# Tuning a minibinder against an Actinomycetes mRNA interferase

The starting design is a 72-residue minibinder that lays its first strand along an mRNA interferase from Actinomycetes, with its first helix and a loop making further contacts. Every structure and effect described here comes from computed predictions and comparisons between them, not from measurement.

Target sequence: MSPTVGAAALARGEIWLVDLGDPIGHEAAWRRPALVVSDPRLAAVGLAVVLPITRTRRGYATNVELDGALPVISYVQCEQIRTISTDRAVEVLGRVGPVDLARVDQVLRYLLRL

Starting binder: GIDQKLLDELMDRIDEVAPDLDSFAYISNGYLYVGLADKDDEDKPVLQLPVKEDELTREKVDEMIAEVEAVQ

Structure prediction before any mutation:
Amino acid sequence: MSPTVGAAALARGEIWLVDLGDPIGHEAAWRRPALVVSDPRLAAVGLAVVLPITRTRRGYATNVELDGALPVISYVQCEQIRTISTDRAVEVLGRVGPVDLARVDQVLRYLLRL
Amino acid sequence: GIDQKLLDELMDRIDEVAPDLDSFAYISNGYLYVGLADKDDEDKPVLQLPVKEDELTREKVDEMIAEVEAVQ
Repeated sequence: MSPTVGAAALARGEIWLVDLGDPIGHEAAWRRPALVVSDPRLAAVGLAVVLPITRTRRGYATNVELDGALPVISYVQCEQIRTISTDRAVEVLGRVGPVDLARVDQVLRYLLRL
Repeated sequence: GIDQKLLDELMDRIDEVAPDLDSFAYISNGYLYVGLADKDDEDKPVLQLPVKEDELTREKVDEMIAEVEAVQ
């Protein structure tokens, strides 16, 4: 069953459990958290743009710390931006607060020269 | 729920024994999932360990750390 049910699904700022594994599919349910940063209208065509989330702090200016959205303090890896099929989206885990999302926005503007 | 101090200790110990891997954690269906992936290839899984939220004990942490060490 696709988690995409229209503009409200895969909304910007939501943290989703996503399957980012190798498309060969041998690693059943390889799933990790990722932050959705795309406009939800992109989901209408089966796509979303996401930023993977890791607990490992690498010290990069492009990693944004999240507090309270996951069971451990975690970092959004803005430089690892990627597009996924909405078929890879498993379930919503939470939502980042507006301050953290604004920080992600600033990093993305820097990385993408917007 | 989850014993937060013990979870934080688990994740710190994972960083110590597997410094070359990325780690992450999430909760799904009453389970805590702790995952490890290659730092240079986020699509390459290494390990994913489930534990019920209310069953994260010091003994379980030691068992999970042993699992992480075994894949090194």

The binder's strand 1 makes backbone hydrogen bonds with target residues T54 to T56. Helix 1 rests against target R55, P71 and V72, and the loop after strand 2 reaches target W30, Q80 and R82. Below, residues belong to the binder unless marked as the target's. Each round is compared with the working design, meaning the best one so far.

## Strands 1 and 3

Round 1 tries A25L, at a strand 1 alanine that rests on target V72. Predicted binding is about the same, and alanine stays. Leucine reaches target R55 as well as V72, but Q4 loses its hydrogen bond to target P71 and E42 leaves target Q80, so gains and losses may cancel.

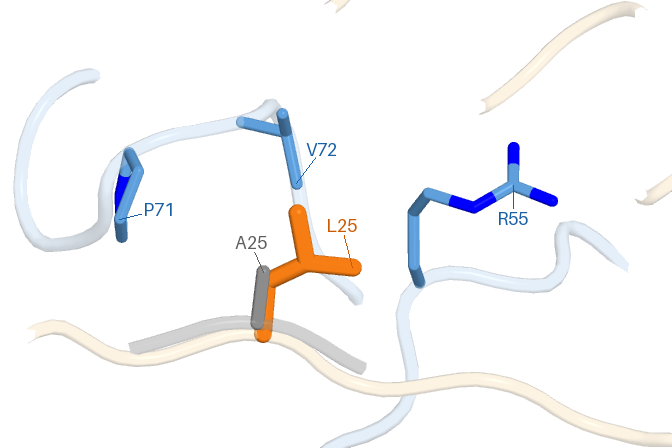
A25L beside target R55, P71 and V72, with the old side chain in gray, the new one in orange and target residues in blue. In every panel, a dashed line is a polar contact in that particular model; the description keeps to bonds found in a majority of the models.

Round 2 combines S23T+L47W. S23 supplies the backbone hydrogen bonds to target T54, R55 and T56, while L47 in strand 3 has no consistent partner on the target. The modelled interface deteriorates, and the pair is dropped. Threonine keeps the same bonds and tryptophan finds no lasting contact, so the contacts neither explain the loss nor show which replacement causes it.

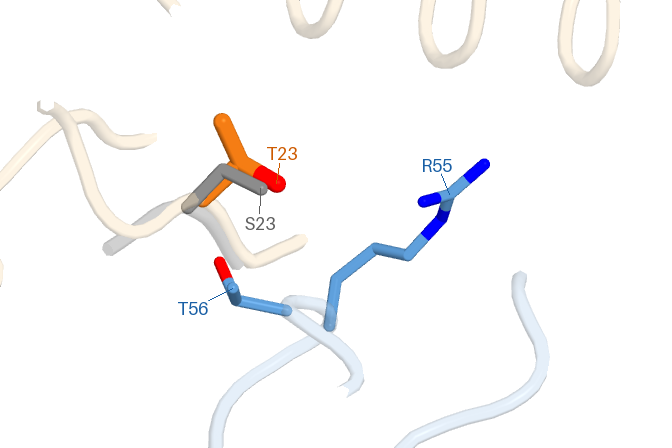
S23T with target R55 and T56.

In round 3, V46K changes another strand 3 residue that makes no regular contact with the target. Predicted binding hardly moves, so valine remains. Lysine also stays clear of the target, which probably explains the indifference.

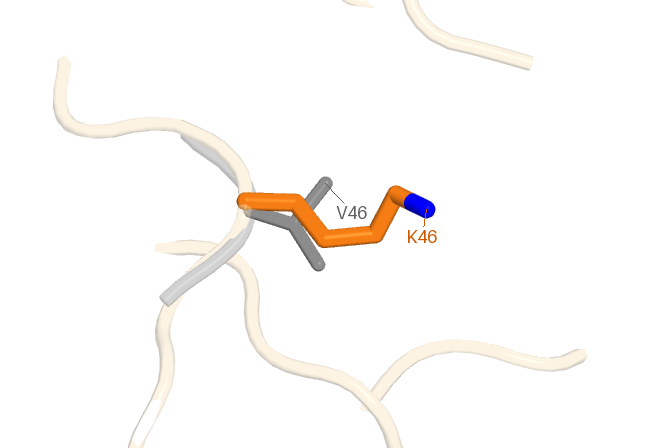
V46K, with no target residue near enough to draw.

## Helix 1 and the neighbouring strand

Round 4 makes the replacement M11D in helix 1, where methionine lies against target R55. The variant is predicted to bind more weakly and is set aside. Aspartate keeps that contact and even adds a salt bridge. However, D12 and D15 already pair with the same arginine, so a third acid may add little while giving up methionine's nonpolar surface and its preference for a helix.

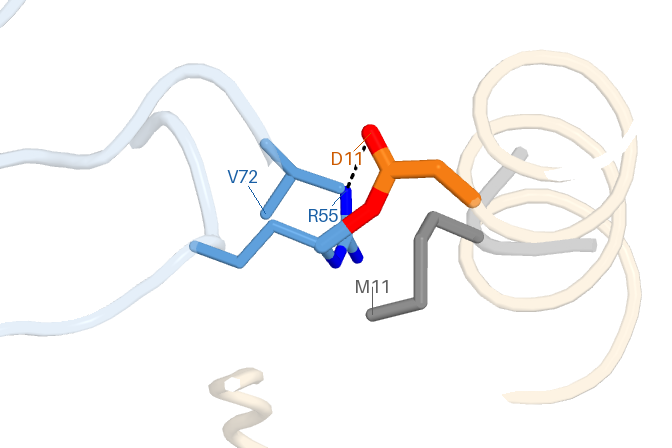
M11D next to target R55 and V72.

Round 5 tests M11R+K39E, changing the same methionine along with a loop lysine that only grazes target T56 and R58. Together they are predicted to impair binding, and neither is kept. E39 gains a salt bridge to target R58, but R11 brings positive charge close to target R55 and R57, and D15 loses its salt bridge. Repulsion is a plausible cause, though the two replacements are not separated. Both rounds at position 11 fit a preference for an uncharged side chain.

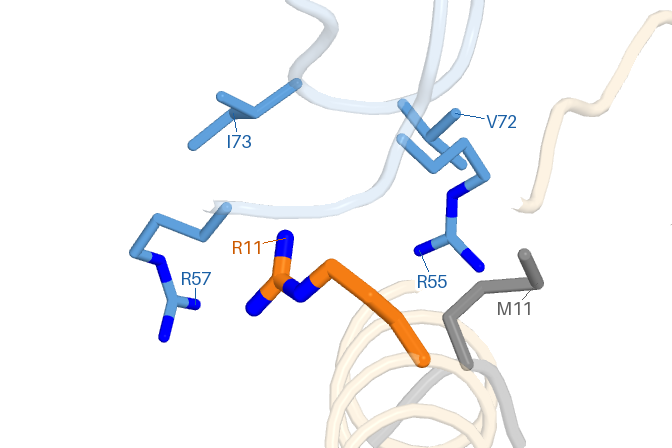
M11R among target R55, R57, V72 and I73.

Round 6 introduces Y26R in strand 1, where the tyrosine sits on target L17 and L93. The replacement is predicted to destabilize the complex severely, so tyrosine stays. The variant cannot be placed reliably on the target, which leaves no new contacts to read. Most likely, a flexible charged side chain is a poor substitute for a ring covering two leucines.

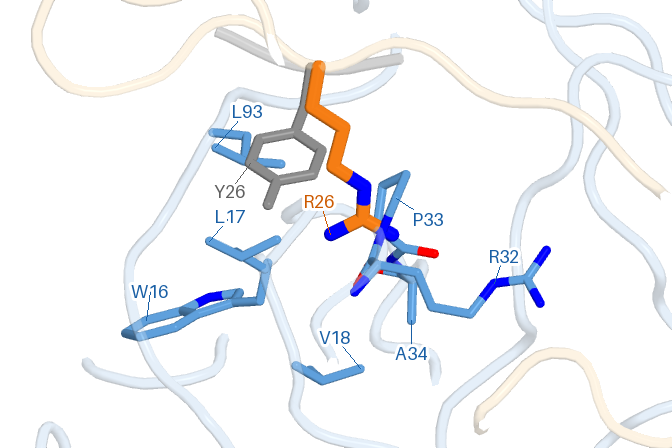
Y26R laid onto the earlier design's pose, with target residues including L17, P33 and L93.

In round 7, Q4F replaces the helix 1 glutamine that hydrogen-bonds to the backbone of target P71. This is predicted to diminish binding, and the starting sequence remains the working design. Phenylalanine leans on that proline but has no side-chain donor, and the packing apparently does not repay the lost bond. K39 also ends up near the like charge of target R58.

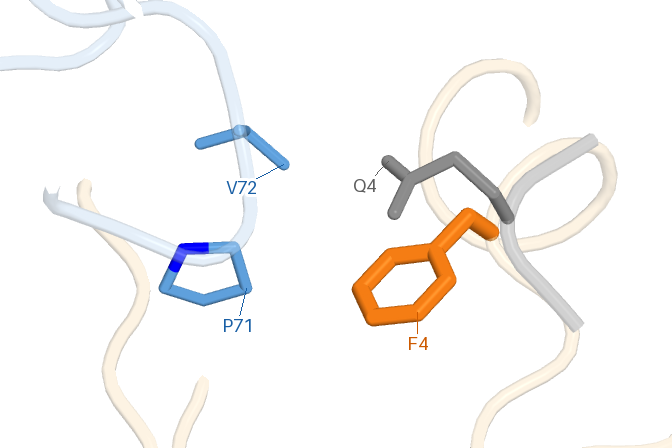
Q4F beside target P71 and V72.

## The loop near target Q80 and R82

Round 8 tries E42P, at a loop glutamate that touches target Q80. The modelled interface improves, and E42P enters the working design. Proline nestles against target P52 and Q80, and its backbone hydrogen-bonds to target R32. On strand 1, D22 and S23 gain hydrogen bonds to target Q77 and T56, respectively. Proline restricts backbone motion, so it may hold the loop in a shape that suits this surface.

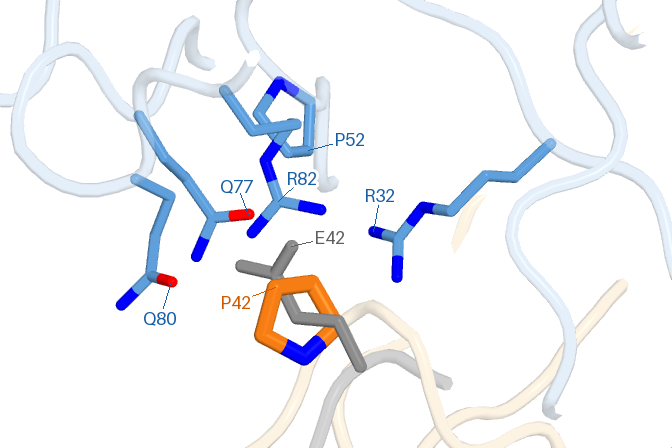
E42P with target R32, P52, Q77, Q80 and R82.

Next door, round 9 uses D43E to lengthen the acid that pairs with target R82. There is no appreciable change in predicted binding, and aspartate is retained. Glutamate preserves the salt bridge and adds packing against target L20 and R82, which suggests that either length can deliver the charge.

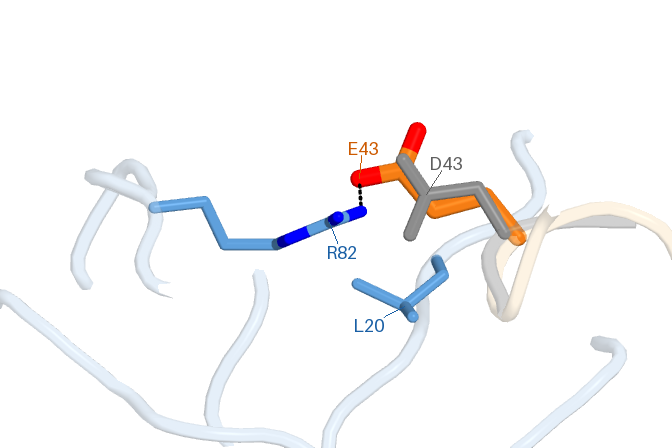
D43E beside target L20 and R82.

## Around target P71 and R55

Round 10 makes the replacement L32H in strand 2, where leucine only brushes target P71. The variant is predicted to bind more weakly and is discarded. Histidine makes fuller contact with that proline, while L7 loses its own. A more polar residue here may disturb how the helix packs against the binder's sheet.

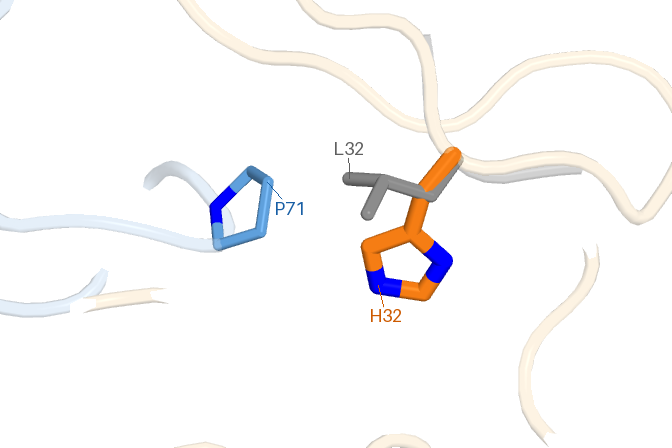
L32H next to target P71.

Round 11 tests A25V. In the current working design, the alanine makes only glancing contact with target P33, L70, P71 and V72. The modelled interface is about as good as before, so alanine stays. Valine settles against target P71 and V72, while P42 slips off target P52. As with leucine, extra nonpolar bulk seems to be accommodated without a net benefit.

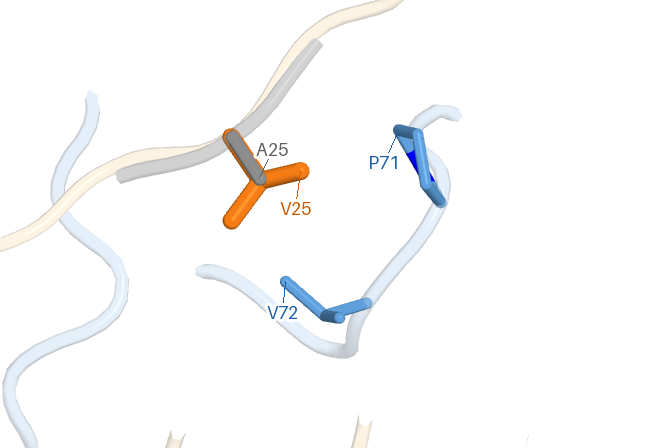
A25V against target P71 and V72.

In round 12, D12Y replaces one of the helix acids that form salt bridges with target R55. Predicted binding is essentially unchanged, and the working design keeps aspartate. Tyrosine hardly reaches the arginine, but D15 still pairs with it and the M11 backbone gains a hydrogen bond to it, which may make up for the missing bridge.

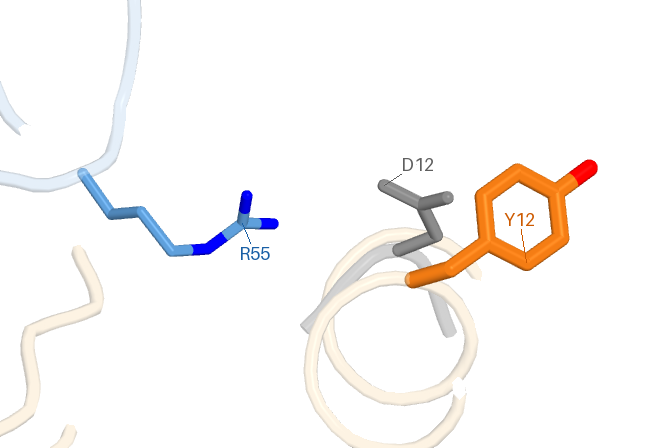
D12Y beside target R55.

## The sheet and loops facing target E91 and W30 to P33

Round 13 pairs S28D+L32F. S28 hydrogen-bonds to target E91, and L32 lies at the edge of contact with target P71. The modelled interface deteriorates sharply, and both replacements are rejected. No dependable bound arrangement emerges. Aspartate would face another acid in target E91, making repulsion a reasonable guess, but the larger ring at position 32 could also be responsible.

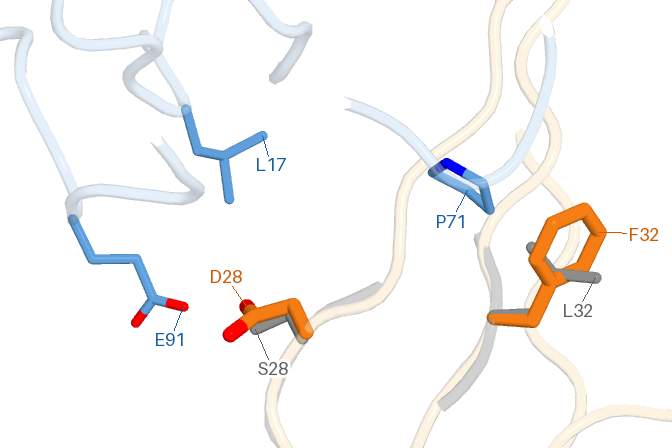
S28D+L32F with target L17, P71 and E91.

Round 14 brings N29K+A37S. N29 is a loop residue without a consistent target contact, and A37 in strand 2 just reaches target R32. The pair is predicted to boost binding, and both are carried forward. The new serine hydrogen-bonds to target R32, and P42 now packs against that arginine too. K29 only skims target E91, although their charges are complementary. The serine's bond is the more visible explanation, but neither replacement is tested alone.

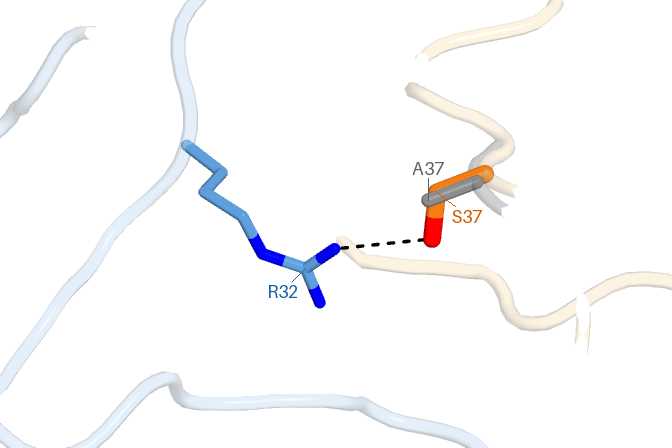
A37S next to target R32.

Round 15 tries P42D, where proline touches target R32, P52 and Q80 and makes a backbone hydrogen bond to the arginine. The change is predicted to destabilize the complex, so proline stays. Aspartate makes backbone hydrogen bonds to target W30 and R32, but the packing disappears, as does the S37 hydrogen bond. With both acids faring worse than proline, this site appears to favor a compact, rigid, nonpolar residue.

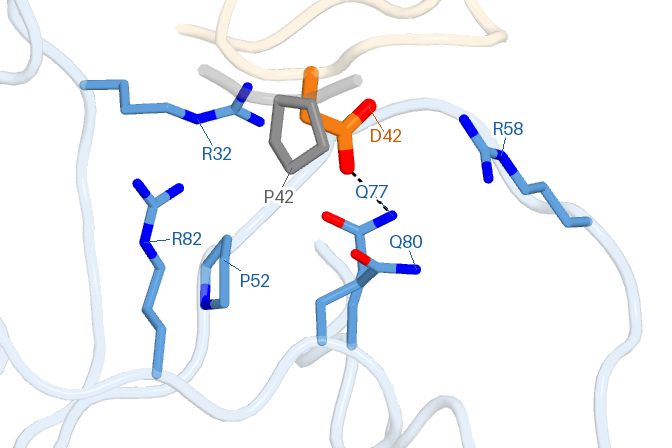
P42D among target residues including R32, P52 and Q80.

In round 16, F24D replaces the strand 1 ring that lies across target R31, R32 and P33. This variant is predicted to bind far more weakly and is not kept. Aspartate still touches target R32 and P33 and forms a salt bridge with the arginine. Meanwhile, P42 stops packing there and D12 loses its bridge to target R55. As at position 11, a new charge pair seems unable to replace a broad nonpolar contact.

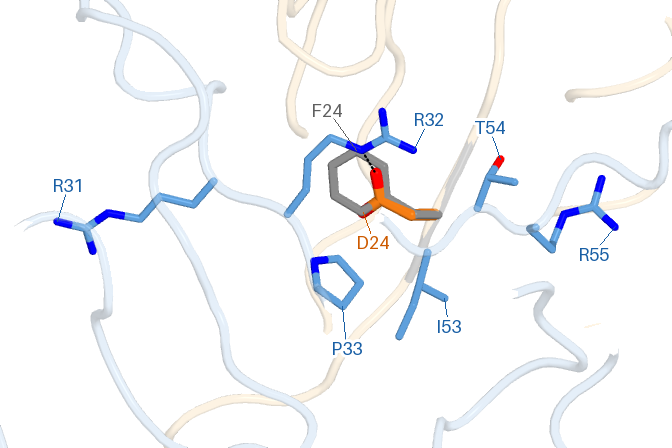
F24D with target residues including R31, R32, P33 and R55.

Round 17 enlarges two strand 1 residues with Y26W+S28Y. Y26 covers target L17 and L93, and S28 bonds to target E91. The combination is predicted to impair binding, leaving the working design as it is. Tryptophan keeps both leucine contacts and extends to target R31, R32 and P33, while Y28 retains the hydrogen bond and adds target L17. Elsewhere, D22 and P42 lose packing against target T56 and R32, respectively. The added bulk may shift how the binder sits, though the effect cannot be assigned to either replacement.

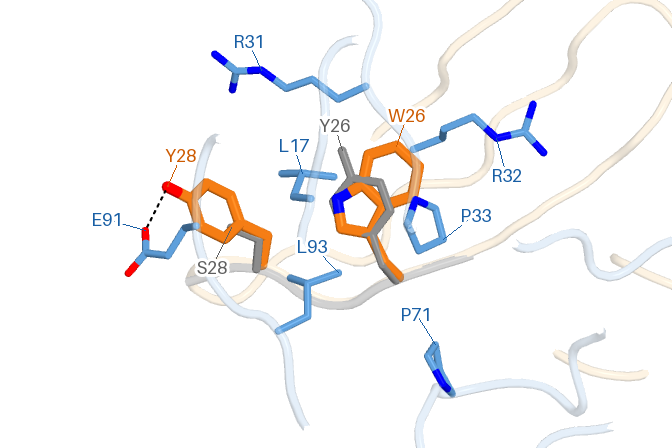
Y26W+S28Y with target residues including L17, R32, E91 and L93.

Round 18 tests P45G, at a loop proline resting on target W30. The replacement is predicted to stabilize the complex and joins the working design. Glycine itself scarcely contacts the tryptophan, but S37 now packs against it. Removing the proline ring may give the loop room or flexibility to settle around this large side chain.

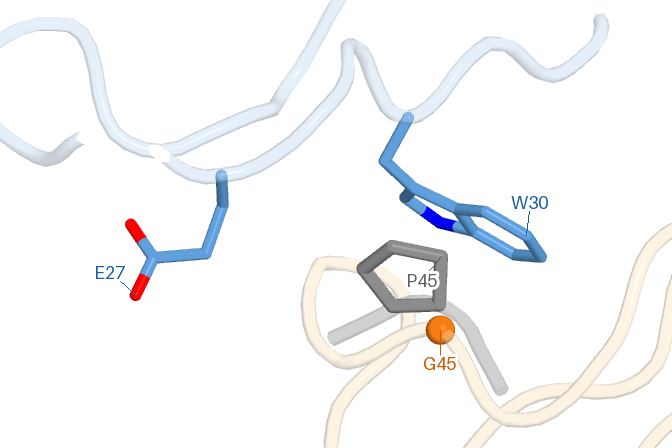
P45G near target E27 and W30.

## The whole interface

The best design overall carries N29K+A37S+E42P+P45G. It is predicted to bind far more tightly than the starting design, and its interface is modelled with confidence.

Final binder: GIDQKLLDELMDRIDEVAPDLDSFAYISKGYLYVGLSDKDDPDKGVLQLPVKEDELTREKVDEMIAEVEAVQ

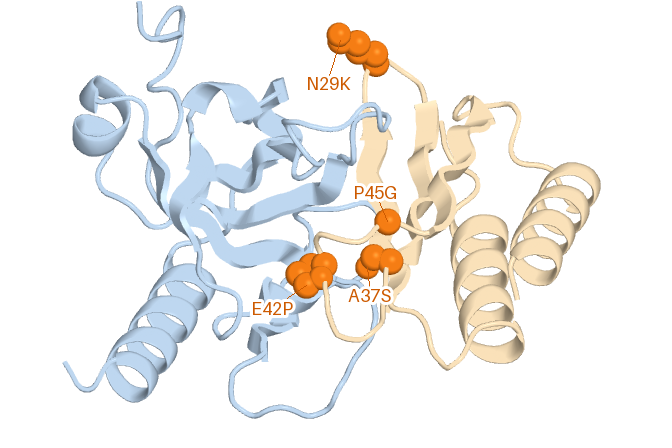
The final complex, with the target in pale blue, the binder in pale orange and side chains that differ from the start as orange spheres.

The predictions favor a binder whose strand 1 pairs with target T54 to T56 through the S23 backbone and presents two aromatic rings: F24 over target R32 and P33, and Y26 over target L17 and L93. A small hydrogen-bonding residue at position 28 appears to suit target E91. On the helix, they favor a hydrogen-bond donor at position 4 and nonpolar methionine at 11, with an acid nearby for target R55.

Around target W30 and R32, the preferred combination is proline at 42, glycine at 45 and serine at 37, the last tested only alongside K29. Either acid at 43 serves target R82, and positions 12, 25 and 46 tolerate the replacements tried without a predicted gain.

The predictions argue against charge at positions 11, 24 and 26, an acid at 42 and histidine at 32. They also caution against judging a replacement by the salt bridge or bulk it adds, since several such variants fare worse in the model than the simpler contacts they replace.